# Tuning a nanobody against a YCII-related protein

The target was a YCII-related domain-containing protein from Alphaproteobacteria.

Target sequence: MTRWVVIFKDTADMLDVRARKDLRDEHVAYAKKHPELLIGGGLKPETDEDFCGALWVVEVATKAEVEELVANDPFYFPAHREFEIFTWGKLLEDQSATL

Starting nanobody, numbered sequentially rather than by an antibody scheme: EVQLVESGGGVVQPGRSLRLSCAASGFPVGSRNMHWVRQAPGKGLEWIGNIEIYGDTNYNPSLKSLVTISRDDSTNTLYLQMNSLRAEDTAIYYCARKKYRGIGSRDRSYYWGKGTLVTVSS

Predicted structure:
Amino acid sequence: MTRWVVIFKDTADMLDVRARKDLRDEHVAYAKKHPELLIGGGLKPETDEDFCGALWVVEVATKAEVEELVANDPFYFPAHREFEIFTWGKLLEDQSATL
Amino acid sequence: EVQLVESGGGVVQPGRSLRLSCAASGFPVGSRNMHWVRQAPGKGLEWIGNIEIYGDTNYNPSLKSLVTISRDDSTNTLYLQMNSLRAEDTAIYYCARKKYRGIGSRDRSYYWGKGTLVTVSS
């Protein structure tokens, strides 16, 4: 198992996707079905601004599995959302935080 | 083109309530973080609060008990409900939307309405 980070970079049109209640509910349900998606959340430039992207922390064996997880997300519309995938190392291995 | 038009201002007696409207065009009001701001005579801008795309509201602590922000996505309209109005609530009231800012952008501009005047007077 490898720990991955996915950074999503959105266009403004992604906000219309986020505003659809049906798609948001499906996206939340998708996250609940996938315990390998350890942390997920939206990014904003400032607290009082619109979402500009998202960050996921994922534990799966391969990058291809990460790409599949992204591709099957109800929020994934390639015209509105780009992503990059990195492996991620925890600086202080013995420390834990609850978010 | 993004446009915001406030309405509902006027002269109101102290202690009364008033609901202001902001008609939005060029974008769905439910897809953006929307703000209310006011400017009293001779003073700077005062942030009242906002409503986020998922409906969460945040308020200026000094006004929190007196105001409620809501929106109606079907009419593309933002609302400000104000209660127990006092003379110090006399101001021009504006709705505002921040310009979209992608990752790495430094643009901090806003779209503003023209404002609606509320005068609280006996």
């Amino acid at each position: 198992m490898t720990r991955w980070v996915v950074i999503f970079k959105d266009t403004a049109d992604m906000l219309d996707v986020r505003a659809r209640k049906d798609l948001r509910d499906e996206h939340v349900a998708y996250a609940k079905k996938h315990p390998e998606l350890l942390i997920g959340g939206g990014l904003k430039p400032e607290t009082d601004e619109d979402f500009c992207g998202a960050l996921w922390v994922v534990e799966v064996a391969t990058k291809a599995e990460v790409e599949e997880l992204v591709a099957n997300d109800p929020f994934y519309f390639p015209a509105h959302r780009e992503f990059e995938i990195f492996t991620w190392g925890k600086l202080l291995e013995d420390q834990s935080a609850t978010l | 083109e993004v446009q915001l038009v406030e309405s509902g201002g006027g002269v109101v007696q102290p202690g009364r309530s008033l609901r202001l409207s902001c008609a939005a065009s060029g974008f769905p009001v439910g897809s953006r973080n929307m703000h209310w701001v006011r400017q009293a005579p001779g003073k700077g801008l005062e942030w009242i609060g906002n409503i986020e795309i998922y409906g969460d509201t945040n308020y200026n602590p000094s006004l929190k008990s007196l105001v409620t922000i809501s929106r109606d996505d079907s009419t593309n309209t933002l609302y400000l409900q104000m209660n127990s109005l006092r003379a110090e609530d006399t101001a021009i009231y504006y709705c505002a939307r921040k310009k979209y800012r992608g990752i790495g952008s430094r643009d901090r501009s806003y779209y503003w309405g023209k404002g609606t005047l509320v005068t609280v007077s006996s």

The structures and binding effects described here may be plausible, but all were computed and none measured.

## Across the CDR loops

The first mutant, Y54Q+R108K, ranked far lower than the starting design. The binder's Tyr54 had rested against the target's Arg18, Arg24 and Phe51 and hydrogen-bonded to the Arg18 backbone, while its Arg108 had formed a salt bridge with target Glu46. The mutant could not be placed reliably on the target, and neither change could be blamed alone. The starting design remained the incumbent, the best so far and the parent of the next mutant.

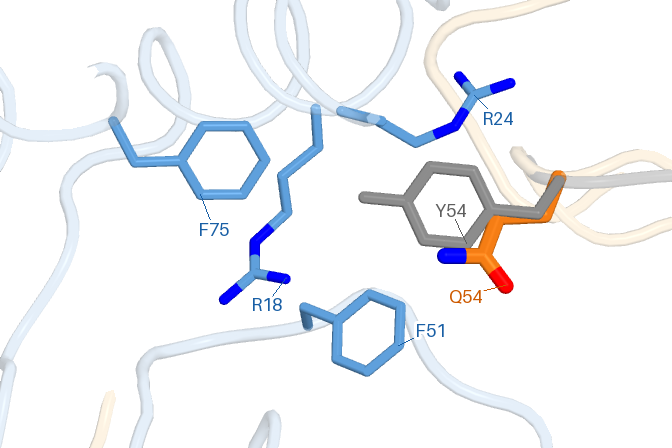
Y54Q is shown with the old side chain in gray, the new one in orange, and target residues Arg18, Arg24, Phe51 and Phe75 in blue. Each close-up shows one of several predicted models, with close polar atoms joined by dashes; the text counts only contacts that most of the models share.

N33V+G102P ranked higher and became the incumbent. In CDR1, Val33 kept the asparagine's backbone hydrogen bond to target Asp50 and added packing against that residue. In CDR3, Pro102 only grazed target Cys52, as glycine had. Closer packing or a stiffer loop could explain the gain, but the two changes were not separated.

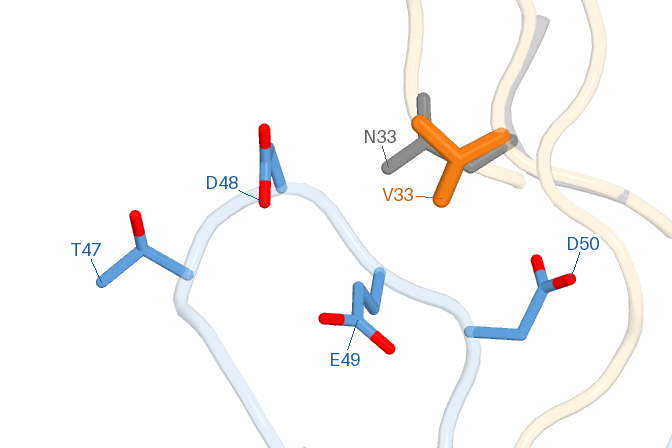
N33V is shown beside target residues Thr47, Asp48, Glu49 and Asp50.

## The target's acidic loop

R101Y was expected to hurt badly. In CDR3, Arg101 had lain against the target's Pro45 and paired with its Glu49, whereas tyrosine merely brushed target Cys52. The salt bridge from binder Arg108 to target Glu46 also disappeared. A rigid, neutral ring seemed a poor substitute for a flexible positive side chain beside this acidic loop.

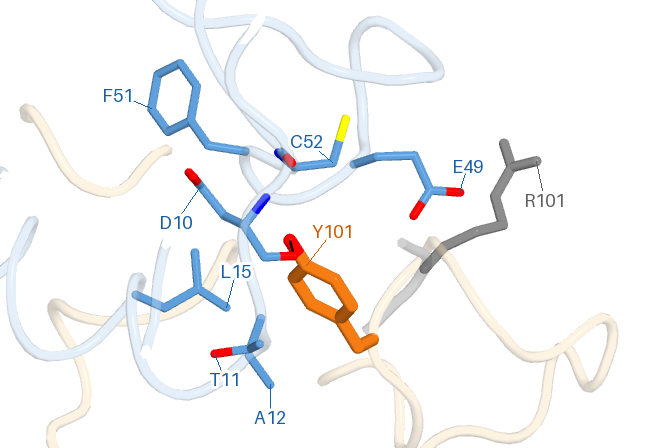
R101Y appears with target residues including Glu49, Phe51 and Cys52.

With R108H, the ranking hardly moved, and the incumbent stayed. Histidine gave up the salt bridge to target Glu46 and made only glancing contact with target Glu49. That bridge therefore appeared dispensable, perhaps because water competes well for charges at the edge of an interface.

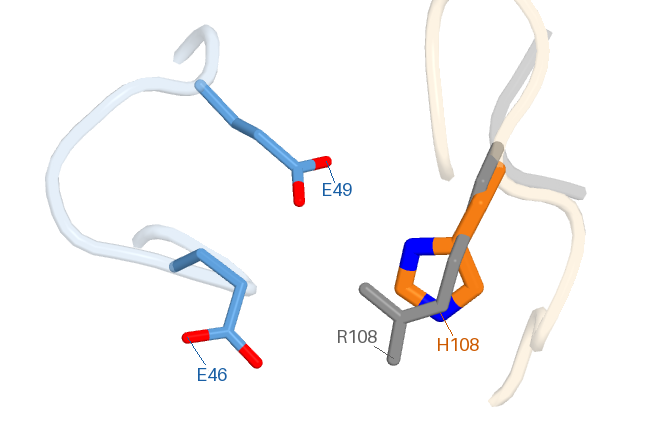
R108H is drawn with the target's Glu46 and Glu49.

R101V ranked lower than the incumbent. Valine preserved the packing against target Pro45 but had no charge to offer target Glu49. The binder's Arg108 switched from target Glu46 to Glu49, which evidently did not make up for the loss.

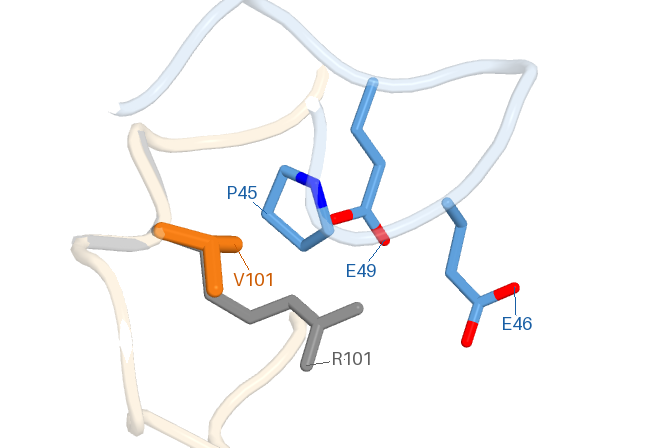
The target's Pro45, Glu46 and Glu49 are shown around R101V.

Back in CDR1, V33R ranked far lower. Val33 had fitted against target Asp50, and with arginine there was no dependable model of the complex to inspect. Nearby acidic residues were apparently not enough to make a positive charge welcome at this position.

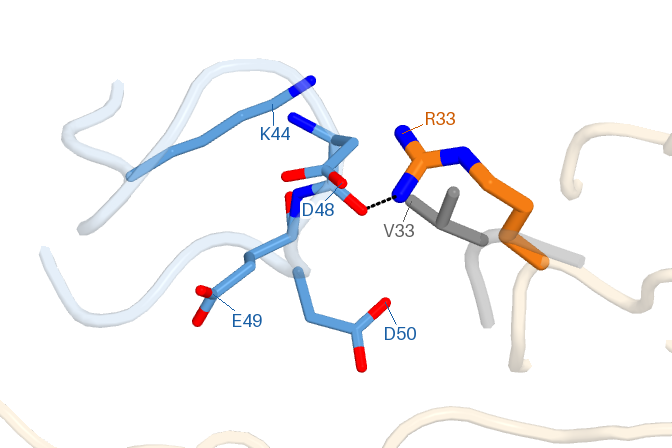
V33R is shown with target residues Lys44, Asp48, Glu49 and Asp50.

R101K was expected to hurt a great deal. Lysine still formed a salt bridge with target Glu49 and packed against it, but the contact with target Pro45 was gone, as was binder Arg108's bridge to target Glu46. Since valine had kept the proline contact and suffered less, charge alone seemed insufficient. Arginine, with its long chain and flat guanidinium group, probably suited the site by supplying packing and charge together.

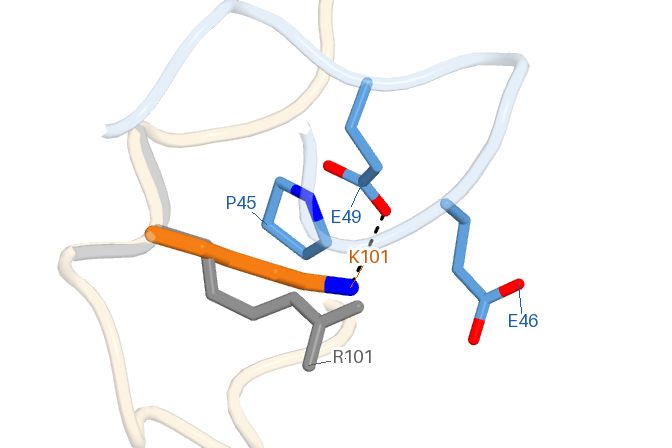
R101K appears beside the target's Pro45, Glu46 and Glu49.

## The target's helical patch and its neighbors

S31R ranked about level with the incumbent and was not kept. The binder's Ser31 had only skimmed the target's Leu15, Asp16, Ala19 and Asp50. Arginine packed against Asp16 and Ala19 and made a salt bridge with Asp16. The cost of immobilizing a long side chain and stripping away its water may have cancelled the benefit.

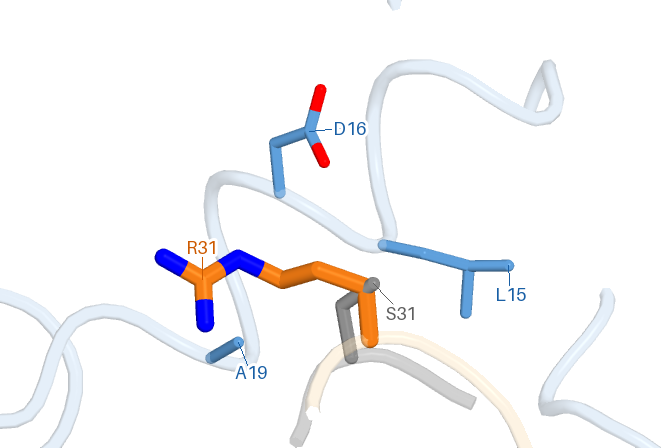
S31R is shown with target residues Leu15, Asp16 and Ala19.

S31W, at the same position, ranked lower. Tryptophan also reached the target's Asp16 and Ala19, but without a salt bridge, and binder Val33 lost its packing against target Asp50. The bulky ring may have shifted CDR1 while giving little in return.

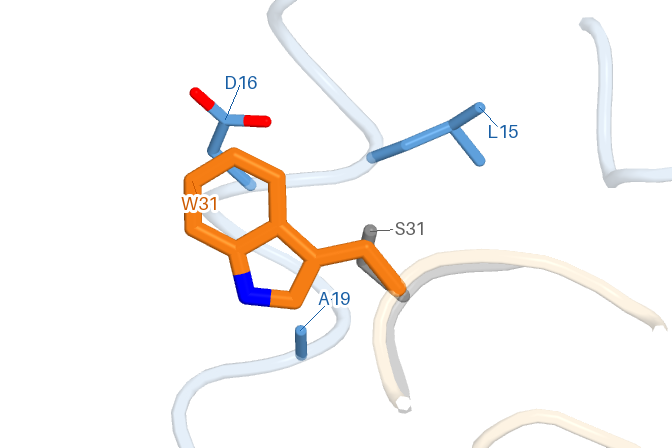
The target's Leu15, Asp16 and Ala19 are drawn around S31W.

R32H was expected neither to help nor to hurt, so the incumbent stood. The binder's Arg32 had contacted the target's Leu15 and Asp50, forming a salt bridge with the latter. Histidine kept the Asp50 packing and substituted a hydrogen bond. Meanwhile, binder Ser31 gained packing against target Leu15 and a hydrogen bond to target Asp16, and binder Val33 lost its Asp50 packing. This even trade suggested that position 32 did not need a positive charge.

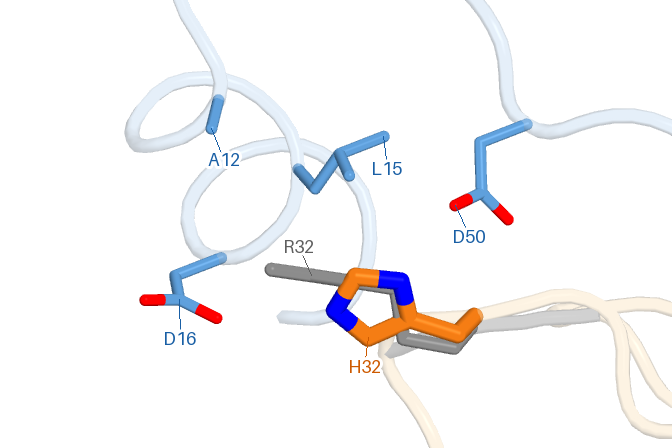
R32H appears with target residues Ala12, Leu15, Asp16 and Asp50.

In CDR2, Y54T ranked lower. Threonine still touched the target's Arg24, but lost tyrosine's hydrogen bond to the backbone of target Arg18 and its contact with target Phe51. The neighboring binder residue, Ile53, also came away from Phe51. Threonine has a hydroxyl too, but was probably too short to deliver it to the same place or cover the same surface.

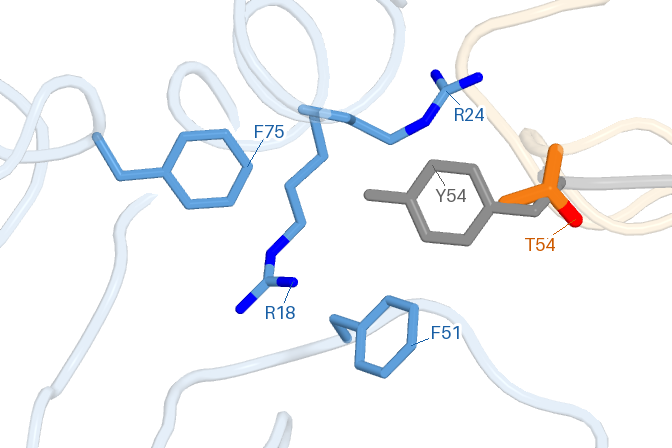
Y54T is shown among the target's Arg18, Arg24, Phe51 and Phe75.

R32Y was expected to help, and this mutant became the incumbent. Tyrosine gave up the salt bridge but, unlike histidine, stayed packed against both Leu15 and Asp50 of the target. Binder Ser31 again settled against target Leu15 and hydrogen-bonded to target Asp16, while binder Tyr100 lost contact with target Cys52. A broad aromatic ring plausibly suited the nonpolar leucine better than arginine had.

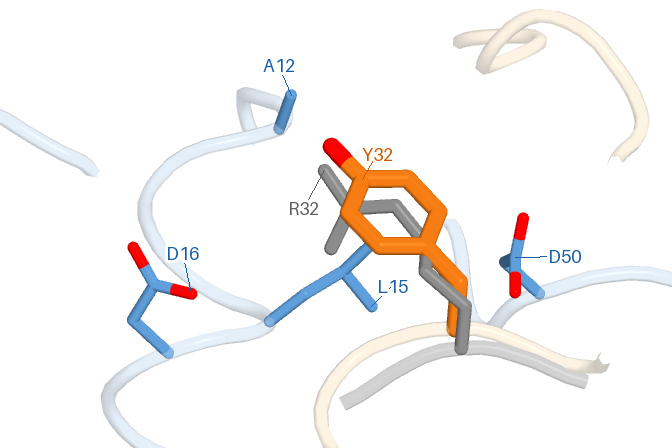
R32Y is drawn with the target's Ala12, Leu15, Asp16 and Asp50.

## CDR3 and CDR1 along the loop and helix

Tried on the new incumbent, R101Y again ranked far lower. This time no trustworthy binding arrangement emerged, so the tyrosine's contacts could not be read. The result was consistent with a need for arginine's combined hold on the target's Pro45 and Glu49.

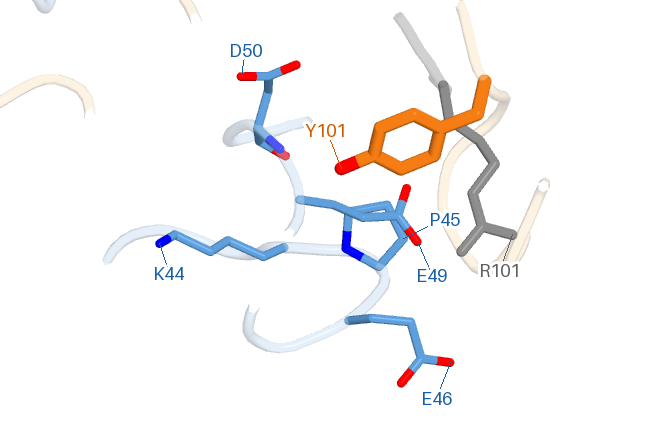
R101Y is laid onto the earlier design's pose, with target residues including Pro45, Glu46 and Glu49.

S31K was expected to hurt severely. Serine had by now been touching target Leu15 and hydrogen-bonding to target Asp16, and the lysine mutant's position on the target was too uncertain to interpret. Binder Tyr32 may have left less room for a long side chain than when arginine was tolerated at position 31, but no contacts were available to confirm this.

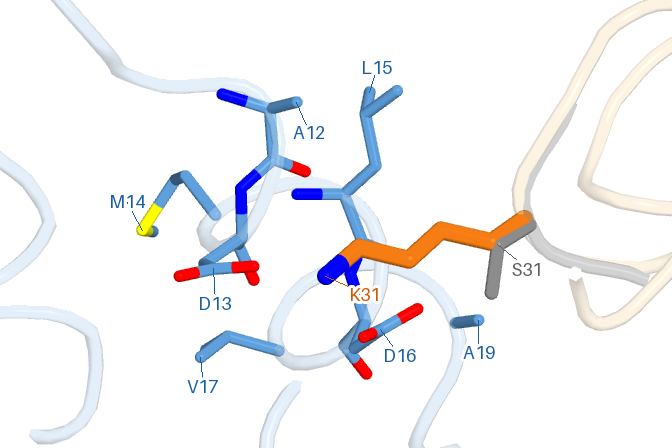
S31K is overlaid on the earlier design's pose, with target residues including Leu15, Asp16 and Ala19.

Y32N ranked lower than the incumbent. Where tyrosine had lain against the target's Leu15 and Asp50, asparagine scarcely reached either. This supported the idea that position 32 needed enough size to span them.

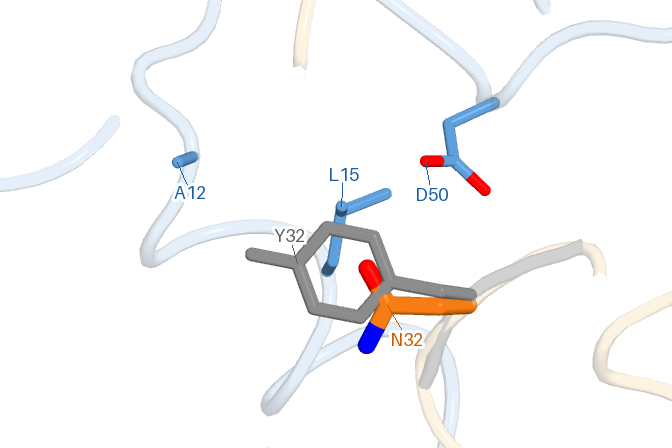
Y32N appears beside target residues Ala12, Leu15 and Asp50.

H35R ranked higher and was carried forward. The binder's His35 had packed against target Asp48 and hydrogen-bonded to its backbone. Arginine kept the hydrogen bond and formed a salt bridge with the side chain, while binder Ile53 gained contact with target Ala19. Histidine is mostly uncharged at neutral pH, so a reliably positive residue probably complemented the aspartate better.

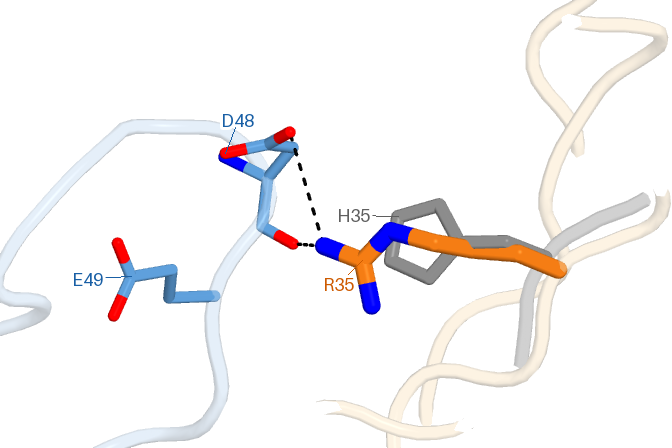
H35R is shown with the target's Asp48 and Glu49.

Repeated with Arg35 in the binder, Y32N was still expected to hurt. Contact with the target's Leu15 and Asp50 again dwindled to almost nothing. New packing between binder Val33 and target Glu49 did not rescue the mutant, suggesting that the ring mattered in both backgrounds.

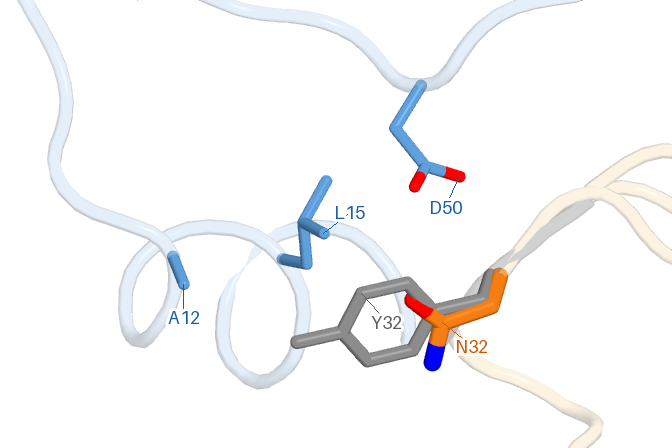
The target's Ala12, Leu15 and Asp50 are drawn around Y32N.

## Around the target's Arg18 and Lys44

Y54D ranked far lower. Tyrosine had packed against the target's Arg18 and Arg24 and bonded to the Arg18 backbone, but aspartate made no lasting contact with the target. Binder Ile53 also lost the target's Ala19 and Phe51. Although a negative charge might seem a natural partner for arginines, this patch appeared to reward the reach and flat surface of a ring.

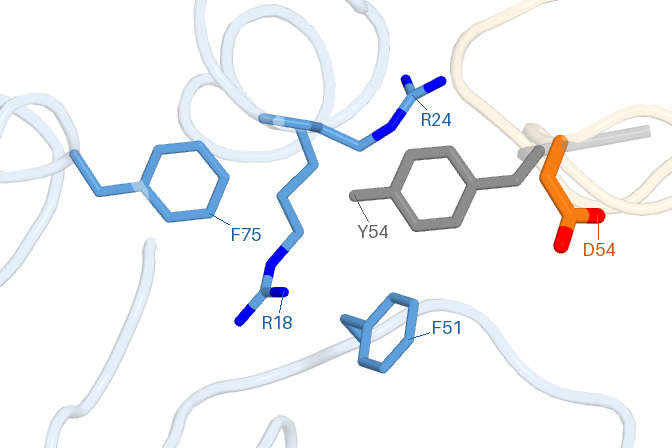
Y54D is shown with target residues Arg18, Arg24, Phe51 and Phe75.

On this incumbent, V33R was once more expected to hurt greatly. Valine had packed against the target's Asp48 and Asp50, with a backbone hydrogen bond to Asp50. Arginine kept the Asp48 packing and bonded to its backbone, but lost Asp50 and brought a positive charge close to target Lys44. The salt bridges from binder Arg35 to target Asp48 and from binder Glu52 to target Lys44 broke, and binder Ile53 left target Phe51. Repulsion and crowding probably disturbed the surrounding interface.

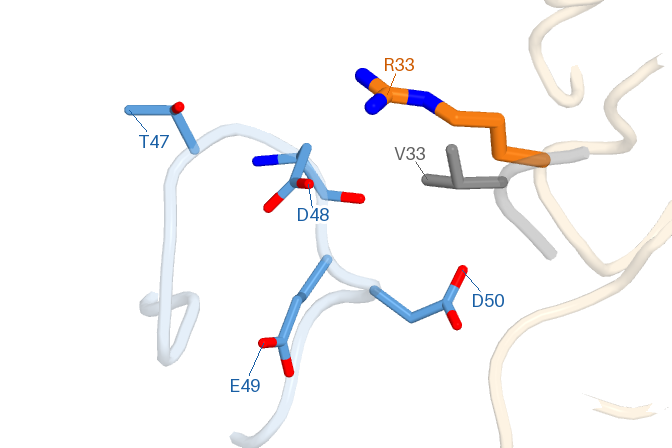
V33R appears beside the target's Thr47, Asp48, Glu49 and Asp50.

## What this target wants from a binder

The best design carried R32Y+N33V+H35R+G102P. It ranked far higher than the start, and its interface was predicted with moderate confidence.

Final sequence: EVQLVESGGGVVQPGRSLRLSCAASGFPVGSYVMRWVRQAPGKGLEWIGNIEIYGDTNYNPSLKSLVTISRDDSTNTLYLQMNSLRAEDTAIYYCARKKYRPIGSRDRSYYWGKGTLVTVSS

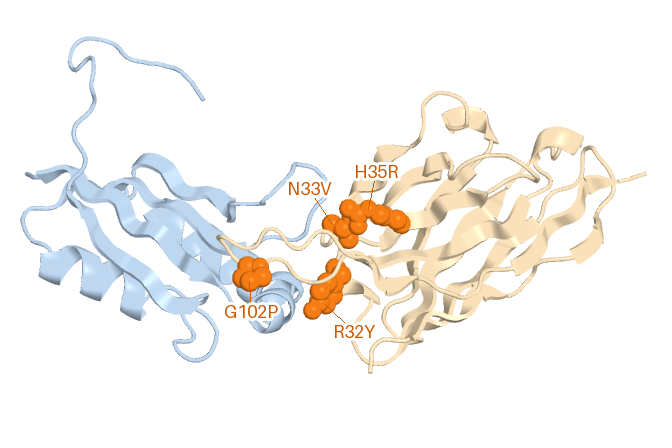
The whole final complex is shown with the target in pale blue, the binder in pale orange, and side chains that differ from the start as orange spheres.

Along the target's acidic loop, the predictions favored well-placed arginines: binder Arg35 against Asp48, and binder Arg101 against Pro45 and Glu49. They also favored a compact valine at binder position 33 together with proline at 102, though their separate contributions remained unknown. Toward the helical patch they favored aromatic rings, with binder Tyr32 spanning the target's Leu15 and Asp50, and binder Tyr54 lying against its Arg18 and Arg24. A small serine sufficed at binder position 31.

Other binder residues held parts of the modelled interface but were never varied. Glu52 paired with the target's Lys44, and Lys98 with its Asp48 and Glu49. Ile53 covered the target's Arg18, Ala19 and Phe51, Tyr100 its Thr11, Ala12 and Leu15, and Ile103 its Lys9 and Cys52.

On the binder, the predictions argued against shrinking Tyr32 or Tyr54, putting arginine at 33, putting tryptophan or lysine at 31, or replacing Arg101, even with lysine. Gaining a salt bridge at 31 or losing one at 108 made little difference. Charge was expected to help only where the side chain carrying it also fitted the surface.